The target was the HicB-like antitoxin of toxin-antitoxin system domain-containing protein.

Target sequence: MMKFTVILEEGEDGYIIAHVPALKGCHTQGKTRDEALKNAKEAIEAYIGSLKKHNEPVPEDVNAVVIDA

Starting antibody Fv: VH: QVQLVESGGGVVRPGRSLRLSCAASGFTFSDYTMNWVRQAPGKGLEWVAYISYDSSQKYYRDSVKGRFTISRDDSKNTLYLQMNSLRTEDTAVYYCARYDYEEGGFLRILLGMEVWGLGTTVTVSS VL: DIVMTQSPLSLSVTPGEPASISCRSSQSLVYGKNAKLLDWYLQKPGHSPQLLIYLGSNRASGVPDRFSGSGSGTEYTLKISRVEAEDVGVYYCMQSYQTPYTFGQGTKLEIK

Computed backbone of the complex, before any changes:
């Protein structure tokens, strides 16, 4: 089963932001941690669905934001 | 209880090889990204290598690329470091470390390296 | 590679007094608006490293609240509000922003 690393941060207004480093531009937010994570799961599934529709490979999971070459 | 135990260290001459092992217990090994971190005598910590939970991503510090290979055998709950063409500057205590996540499953909420082994000593000298 | 520079490299503290350790990175460790990919570790004499602080300011499980992390961008600080004898050891910052992961040189904390 494919897994994705999430980095959480808290915004100044108490919103929670979830970042998915493996998927460029994929981040979501929610009023609570649980909401942000639920939204992240849905966003990841949509992102992967779009890649597959366009015959593009799904990126492998990573812990780091920038991977050296 | 969660535990990592390294083995396979020893004293060898430059140019020789060693294979380090890290036996994991008390957790689902196949869910975790694993690292090797080393520490030369009297020196600081130095990251060596990283392997993703599914082995799809492997990364190394520049000074060991082409000489060291990180691998894992999830059926044996064991992490490996194959060290070839050893040099005196590879002399260190080698730790395995588990990158931790809050909640397993589909989303892995990043923490840090919370679980470390006790280390195994590698001495490369002529 | 991201260079991590700690200061001071050594400090001696009277028990009960505060301590502060700085860590500077050669580039920003901030992802997105405020996610800080910097961790702090302590290595007590004769022991393996232990995680103290992750993602800039979050205490790892079991870490006393006298330890706190702060900072952003390229400058980060670990503070101990009241140093205790058990805090002796070498403190390291580490960036997890990009591979290769890199540590600072370490800061040795001793009791006066």

Every structure and binding outcome described here was computed rather than measured.

## Design 1: light-chain Y31W

Once light-chain Y31W was introduced (numbering runs sequentially along each chain), the binder was predicted to hold the target more loosely. In the starting design, this CDR-L1 tyrosine rested against target H19 and V65. The tryptophan variant could not be placed reliably, so the idea that its larger ring fitted poorly remained a guess. The starting design stayed as the baseline.

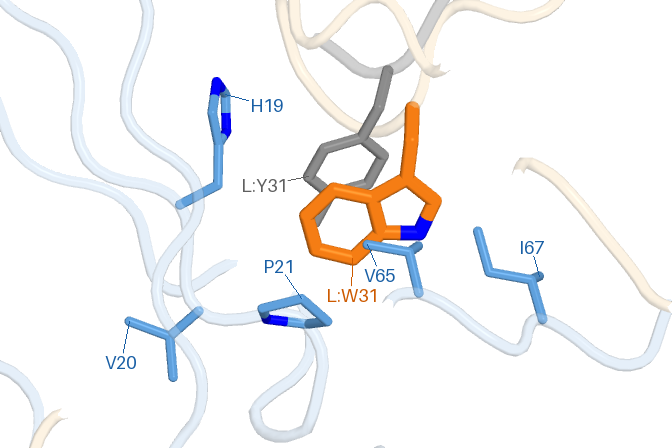
Light-chain Y31W with target H19, P21, V65 and I67, showing the old side chain in gray, the new one in orange and the target residues in blue. In every panel, a dashed line is a polar contact in that particular model; the text follows the consensus of the predictions, so the two can differ.

## Design 2: light-chain N34R

With light-chain N34R, the modelled binder appeared to bind less tightly than the baseline. Both asparagine and arginine at this CDR-L1 position hydrogen-bonded to target E9 through their backbone, and the added positive charge formed no salt bridge. The unchanged contact did not explain the loss, and the substitution was dropped.

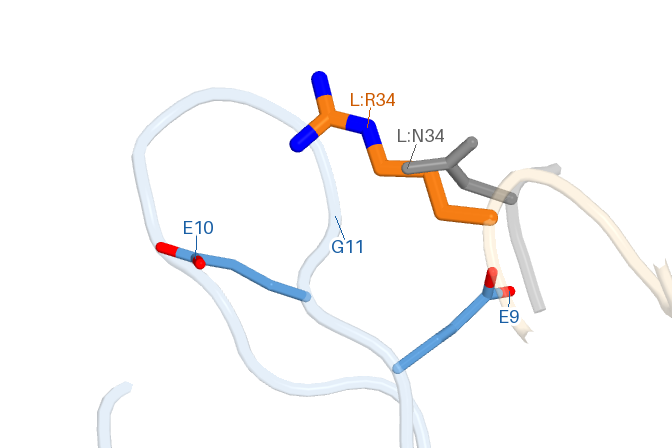
Light-chain N34R with target E9, E10 and G11.

## Design 3: heavy-chain G104D and F106G

Heavy-chain G104D and F106G were assessed together, and the predicted verdict was a gain. In CDR-H3, G104 had made no consistent contact, whereas the aspartate formed a salt bridge with K41 on a target helix. Glycine at 106 kept the backbone hydrogen bond with target F4 but gave up the ring's packing against target F4, K41 and I44.

In CDR-H2, D54 no longer sat near the like charge of target E60, S56 stopped packing against that glutamate, and Y53 lost its hydrogen bond to the backbone of target K3. Neither substitution could be credited alone, and both entered the baseline.

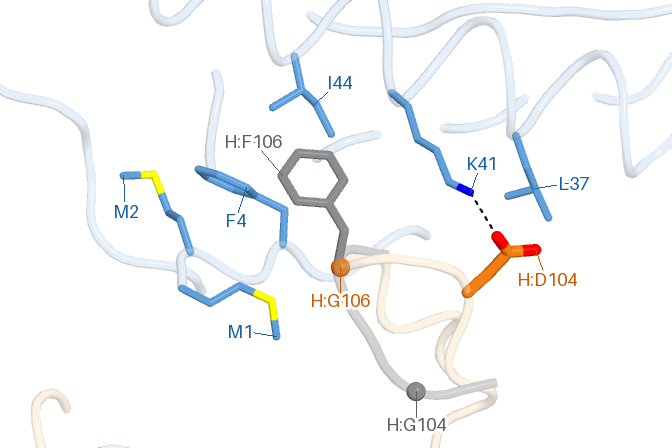
Heavy-chain G104D and F106G with target F4, L37, K41 and I44.

## Design 4: light-chain Y97F

When the binder took on light-chain Y97F, its predicted engagement with the target was roughly preserved. The baseline's CDR-L3 tyrosine shared a backbone hydrogen bond with target V65, while phenylalanine only grazed target A64, V65 and V66. This suggested that neither the hydroxyl nor that bond contributed much. The baseline kept tyrosine.

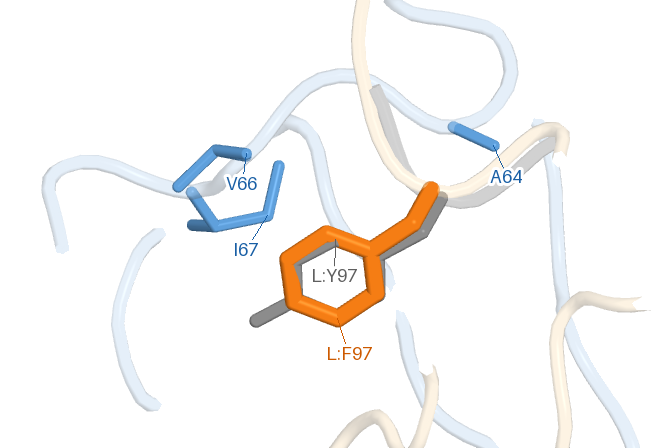
Light-chain Y97F with target A64, V66 and I67.

## Design 5: light-chain A35D

The interface after light-chain A35D was predicted to be far less stable. This CDR-L1 alanine had lain against target E9 and hydrogen-bonded to it through the backbone. No dependable structure of the complex emerged with aspartate, but a carboxylate placed so near a glutamate would plausibly be repelled. Alanine was retained.

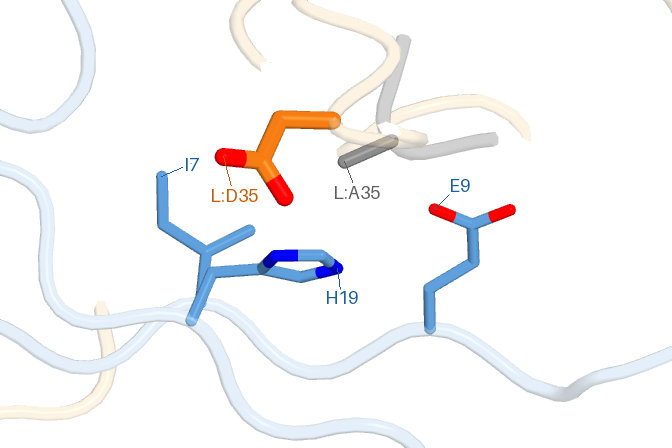
Light-chain A35D with target I7, E9 and H19.

## Design 6: light-chain K33L

When the binder carried light-chain K33L, its computed affinity held about steady. The CDR-L1 lysine only brushed target E9 and H19, and leucine made similarly faint contact with those two and target I17. Elsewhere, light-chain Y97 gained packing against target V65. Position 33 seemed too peripheral for its charge to matter much, and the baseline was unchanged.

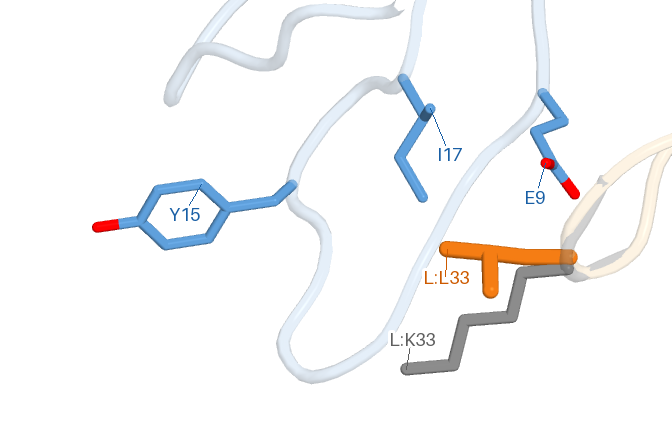
Light-chain K33L with target E9, Y15 and I17.

## Design 7: heavy-chain Y50F

Once heavy-chain Y50F was introduced, the binder was predicted to hold the target more tightly. The CDR-H2 tyrosine had leaned on target N63, whereas phenylalanine had no consistent target contact in this model. Nearby, heavy-chain Y53 gained a hydrogen bond to target D61. Removing the hydroxyl may have let this target loop settle differently, although the contacts gave no direct explanation. Y50F joined G104D and F106G in the baseline.

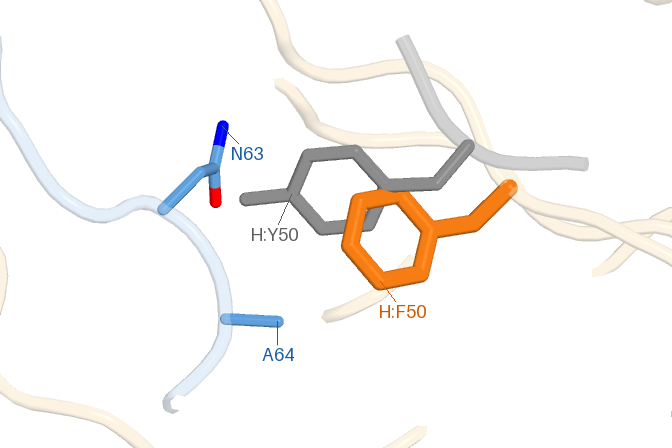
Heavy-chain Y50F with target N63 and A64.

## Design 8: heavy-chain I109H

With heavy-chain I109H, the modelled binder appeared to bind far less tightly. The CDR-H3 isoleucine had nestled against L8 on a target strand and L37 on a target helix. The histidine variant's placement was too uncertain to read contacts from, but a flat, polar ring was probably a poor partner for two leucines. Isoleucine stayed.

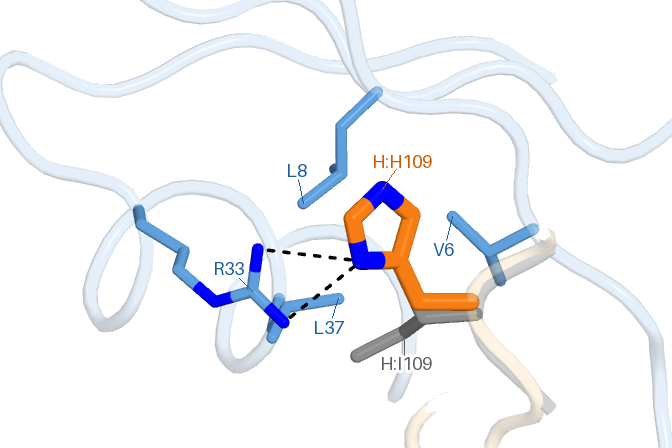
Heavy-chain I109H with target V6, L8, R33 and L37.

## Design 9: heavy-chain L107I

Heavy-chain L107I was assessed, and the predicted verdict was a large loss. Leucine and isoleucine at this CDR-H3 position both touched target V6, L37 and K41, so the contact partners did not account for the drop. Isoleucine branches closer to the backbone, and the site may have required leucine's particular shape as well as its hydrophobicity. The baseline kept leucine.

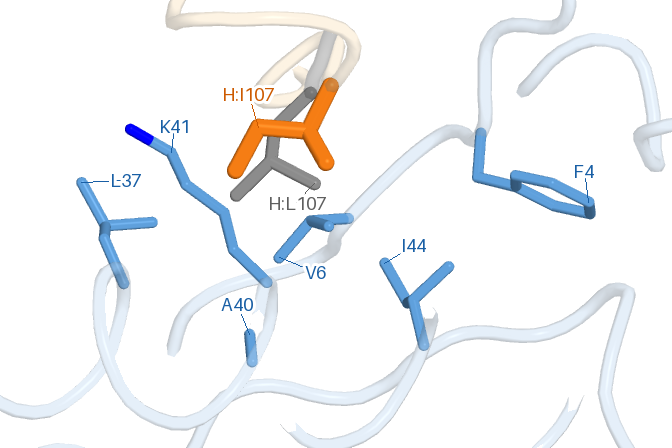
Heavy-chain L107I with target F4, V6, L37 and K41.

## Design 10: heavy-chain E103Y and I109Q

When the binder took on heavy-chain E103Y and I109Q, its predicted engagement was severely impaired. In the baseline's CDR-H3, E103 had no lasting target contact, while I109 sat against target L8 and L37. The variant gave no trustworthy binding arrangement. A polar residue facing those leucines was a plausible cause, as with I109H, but the effect of E103Y could not be separated out. Neither was carried forward.

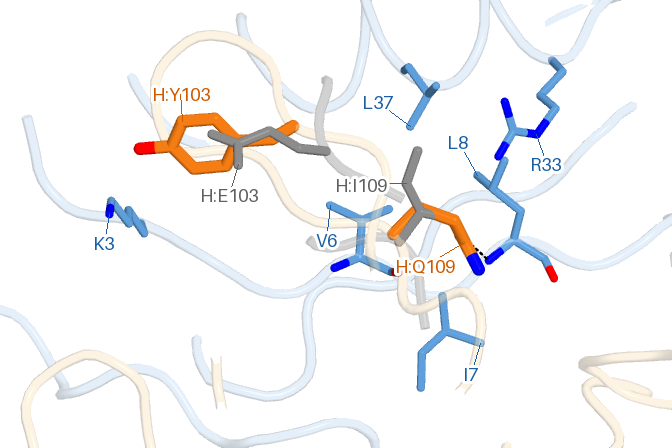
Heavy-chain E103Y and I109Q with target K3, L8, R33 and L37.

## Design 11: heavy-chain R108D

The interface after heavy-chain R108D was computed to be less stable. The CDR-H3 arginine had lain along target K3, hydrogen-bonded to target T5 and formed a salt bridge with target D61. Aspartate kept the backbone hydrogen bonds with target F4 and V6 but traded the other contacts for a salt bridge with target K3.

Meanwhile, heavy-chain D31 lost its own bridge to that lysine, heavy-chain D54 came near the like charge of target E60, and light-chain Y31 lost its packing against target I7. The new charge pair apparently did not repay these costs, and arginine was retained.

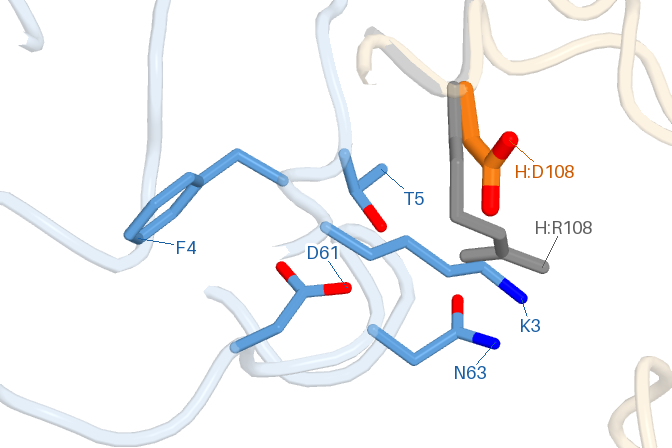
Heavy-chain R108D with target K3, F4, T5 and D61.

## Design 12: heavy-chain D31R and L107F

When the binder carried heavy-chain D31R and L107F, its computed affinity fell sharply. In CDR-H1, arginine gave up the aspartate's salt bridge with target K3 and found no steady partner. Phenylalanine at 107 kept leucine's contacts with target V6, L37 and K41 and also reached target F4, A40 and I44.

Other CDR-H3 contacts shifted: D104 switched its salt bridge from target K41 to R33, and G106 lost its backbone hydrogen bond with target F4. The lost charge pair at 31, displacement by the larger ring, or both could have been responsible. The baseline stood.

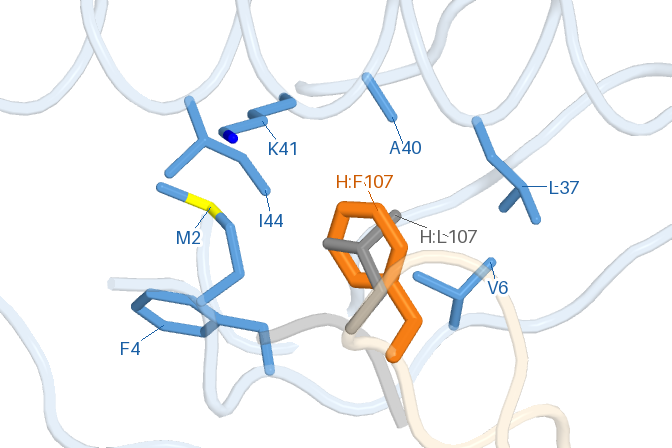
Heavy-chain L107F with target F4, V6, L37, A40, K41 and I44.

## Design 13: heavy-chain G106F

Once heavy-chain G106F restored the starting residue, the binder was predicted to hold the target more tightly. Glycine had offered only a backbone hydrogen bond with target F4. Phenylalanine kept it and settled against target M1 and the target's helical K41, I44 and E45, while heavy-chain E103 gained a salt bridge with target K3.

The ring presumably covered nonpolar surface that glycine left open, including the hydrocarbon parts of the charged side chains. The paired gain in design 3 had therefore not meant that glycine was preferred here. F106 joined F50 and D104 in the baseline.

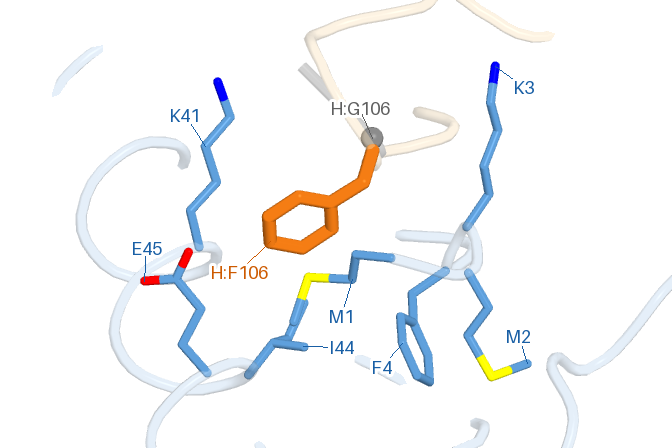
Heavy-chain G106F with target M1, F4, K41, I44 and E45.

## Design 14: heavy-chain L107W

With heavy-chain L107W, the modelled binder appeared to bind far less tightly. Tryptophan kept leucine's partners, target V6, L37 and K41, added target F4, V20 and A40, and hydrogen-bonded to the backbone of target L37. However, heavy-chain D104 lost its salt bridge with target K41, and heavy-chain F106 and I109 lost their packing against target E45 and L37, respectively. The bulky ring probably gained its contacts at its neighbours' expense, again pointing to a site selective for shape. Leucine stayed.

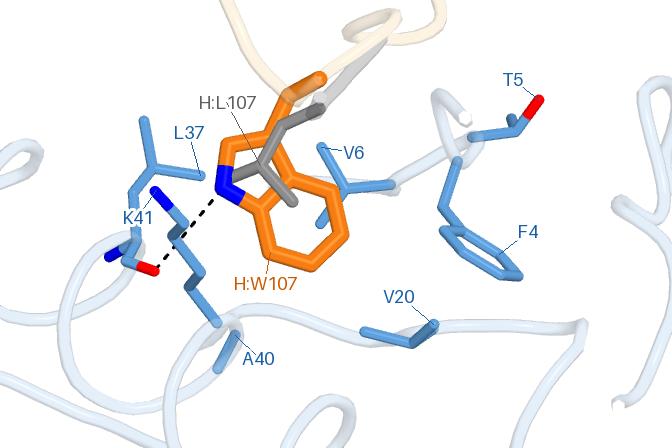
Heavy-chain L107W with target F4, V6, V20, L37, A40 and K41.

## Design 15: heavy-chain L110V and light-chain L55M

Heavy-chain L110V and light-chain L55M were assessed together, and the predicted verdict was a large loss. In CDR-H3, valine kept the backbone hydrogen bond with target V6 but lost leucine's packing against target I7 and V65. In CDR-L2, methionine touched target I7 as leucine had. Valine's shorter reach was a plausible cause, though neither substitution was tested alone. Both were dropped.

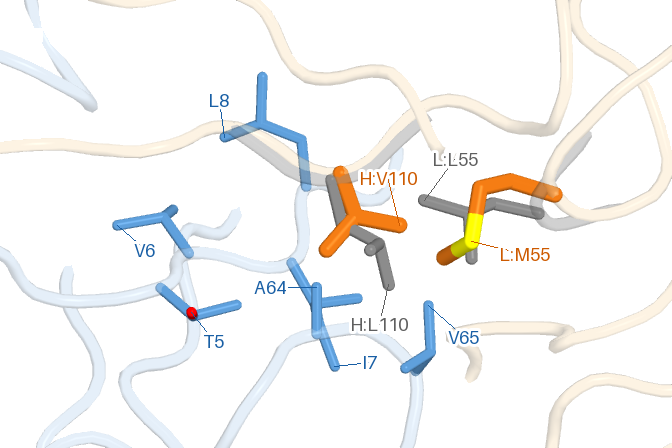
Heavy-chain L110V and light-chain L55M with target V6, I7 and V65.

## Design 16: light-chain L37R

When the binder took on light-chain L37R, its predicted engagement was impaired. The CDR-L1 leucine had rested against target I7 and I67, whereas arginine lay against target V65 and formed no salt bridge. Heavy-chain D104 gained packing against target K41, apparently too little to compensate. The nonpolar patch probably suited leucine better than a long, charged side chain, and the baseline was kept.

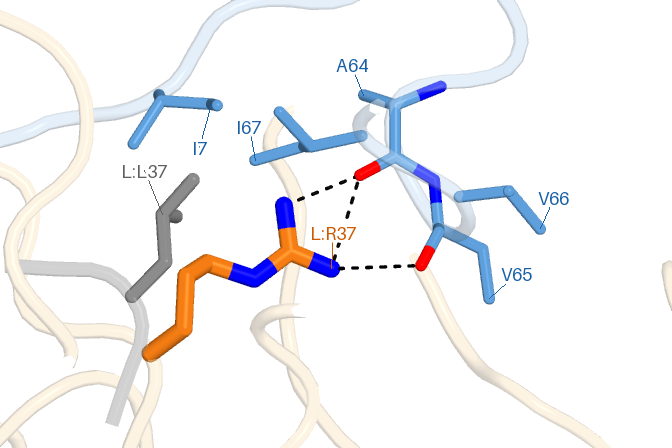
Light-chain L37R with target I7, V65 and I67.

## The best design and what the predictions favored

Design 13 ranked highest, with predicted binding far better than that of the starting design. It differed from the start only by heavy-chain Y50F and G104D, and its interface was modelled with confidence.

Final sequence: VH: QVQLVESGGGVVRPGRSLRLSCAASGFTFSDYTMNWVRQAPGKGLEWVAFISYDSSQKYYRDSVKGRFTISRDDSKNTLYLQMNSLRTEDTAVYYCARYDYEEDGFLRILLGMEVWGLGTTVTVSS VL: DIVMTQSPLSLSVTPGEPASISCRSSQSLVYGKNAKLLDWYLQKPGHSPQLLIYLGSNRASGVPDRFSGSGSGTEYTLKISRVEAEDVGVYYCMQSYQTPYTFGQGTKLEIK

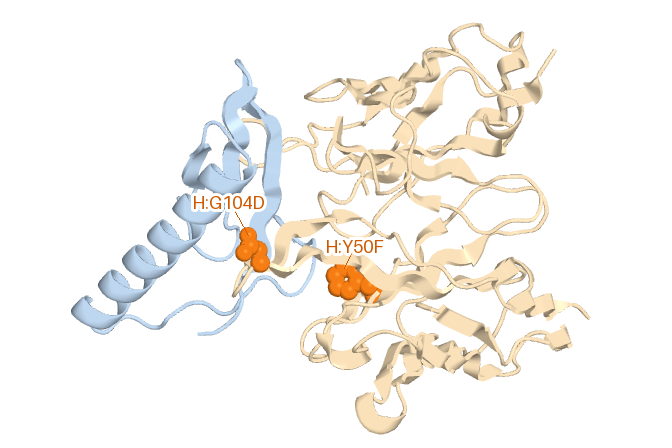
The whole final complex, with the target in pale blue, the binder in pale orange and the side chains that differ from the start as orange spheres.

Above all, the predictions favored a CDR-H3 whose backbone paired with the target strand at F4 and V6 while its nonpolar side chains covered the surrounding surface. On the heavy chain, that meant phenylalanine at 106 against the target helix around I44, leucine at 107 against target V6 and L37, isoleucine at 109 against target L8 and L37, and probably leucine at 110 to reach target I7 and V65.

Around this core, arginine was preferred to aspartate at heavy-chain 108, and the acidic heavy-chain E102, E103 and D104 paired with target R33, K3 and K41, respectively. Phenylalanine was preferred to tyrosine at heavy-chain 50, where it met target V66 in the final model. On the light chain, the predictions favored keeping Y31 against target H19, the uncharged N34 and A35 beside target E9, and the nonpolar L37 against target I7 and I67. Light-chain 33 and 97 tolerated the substitutions tried.

The predictions disfavored polar or charged side chains on the nonpolar patches, an acid next to target E9, and either β-branching or an aromatic ring at heavy-chain 107, even when the replacement touched more of the target.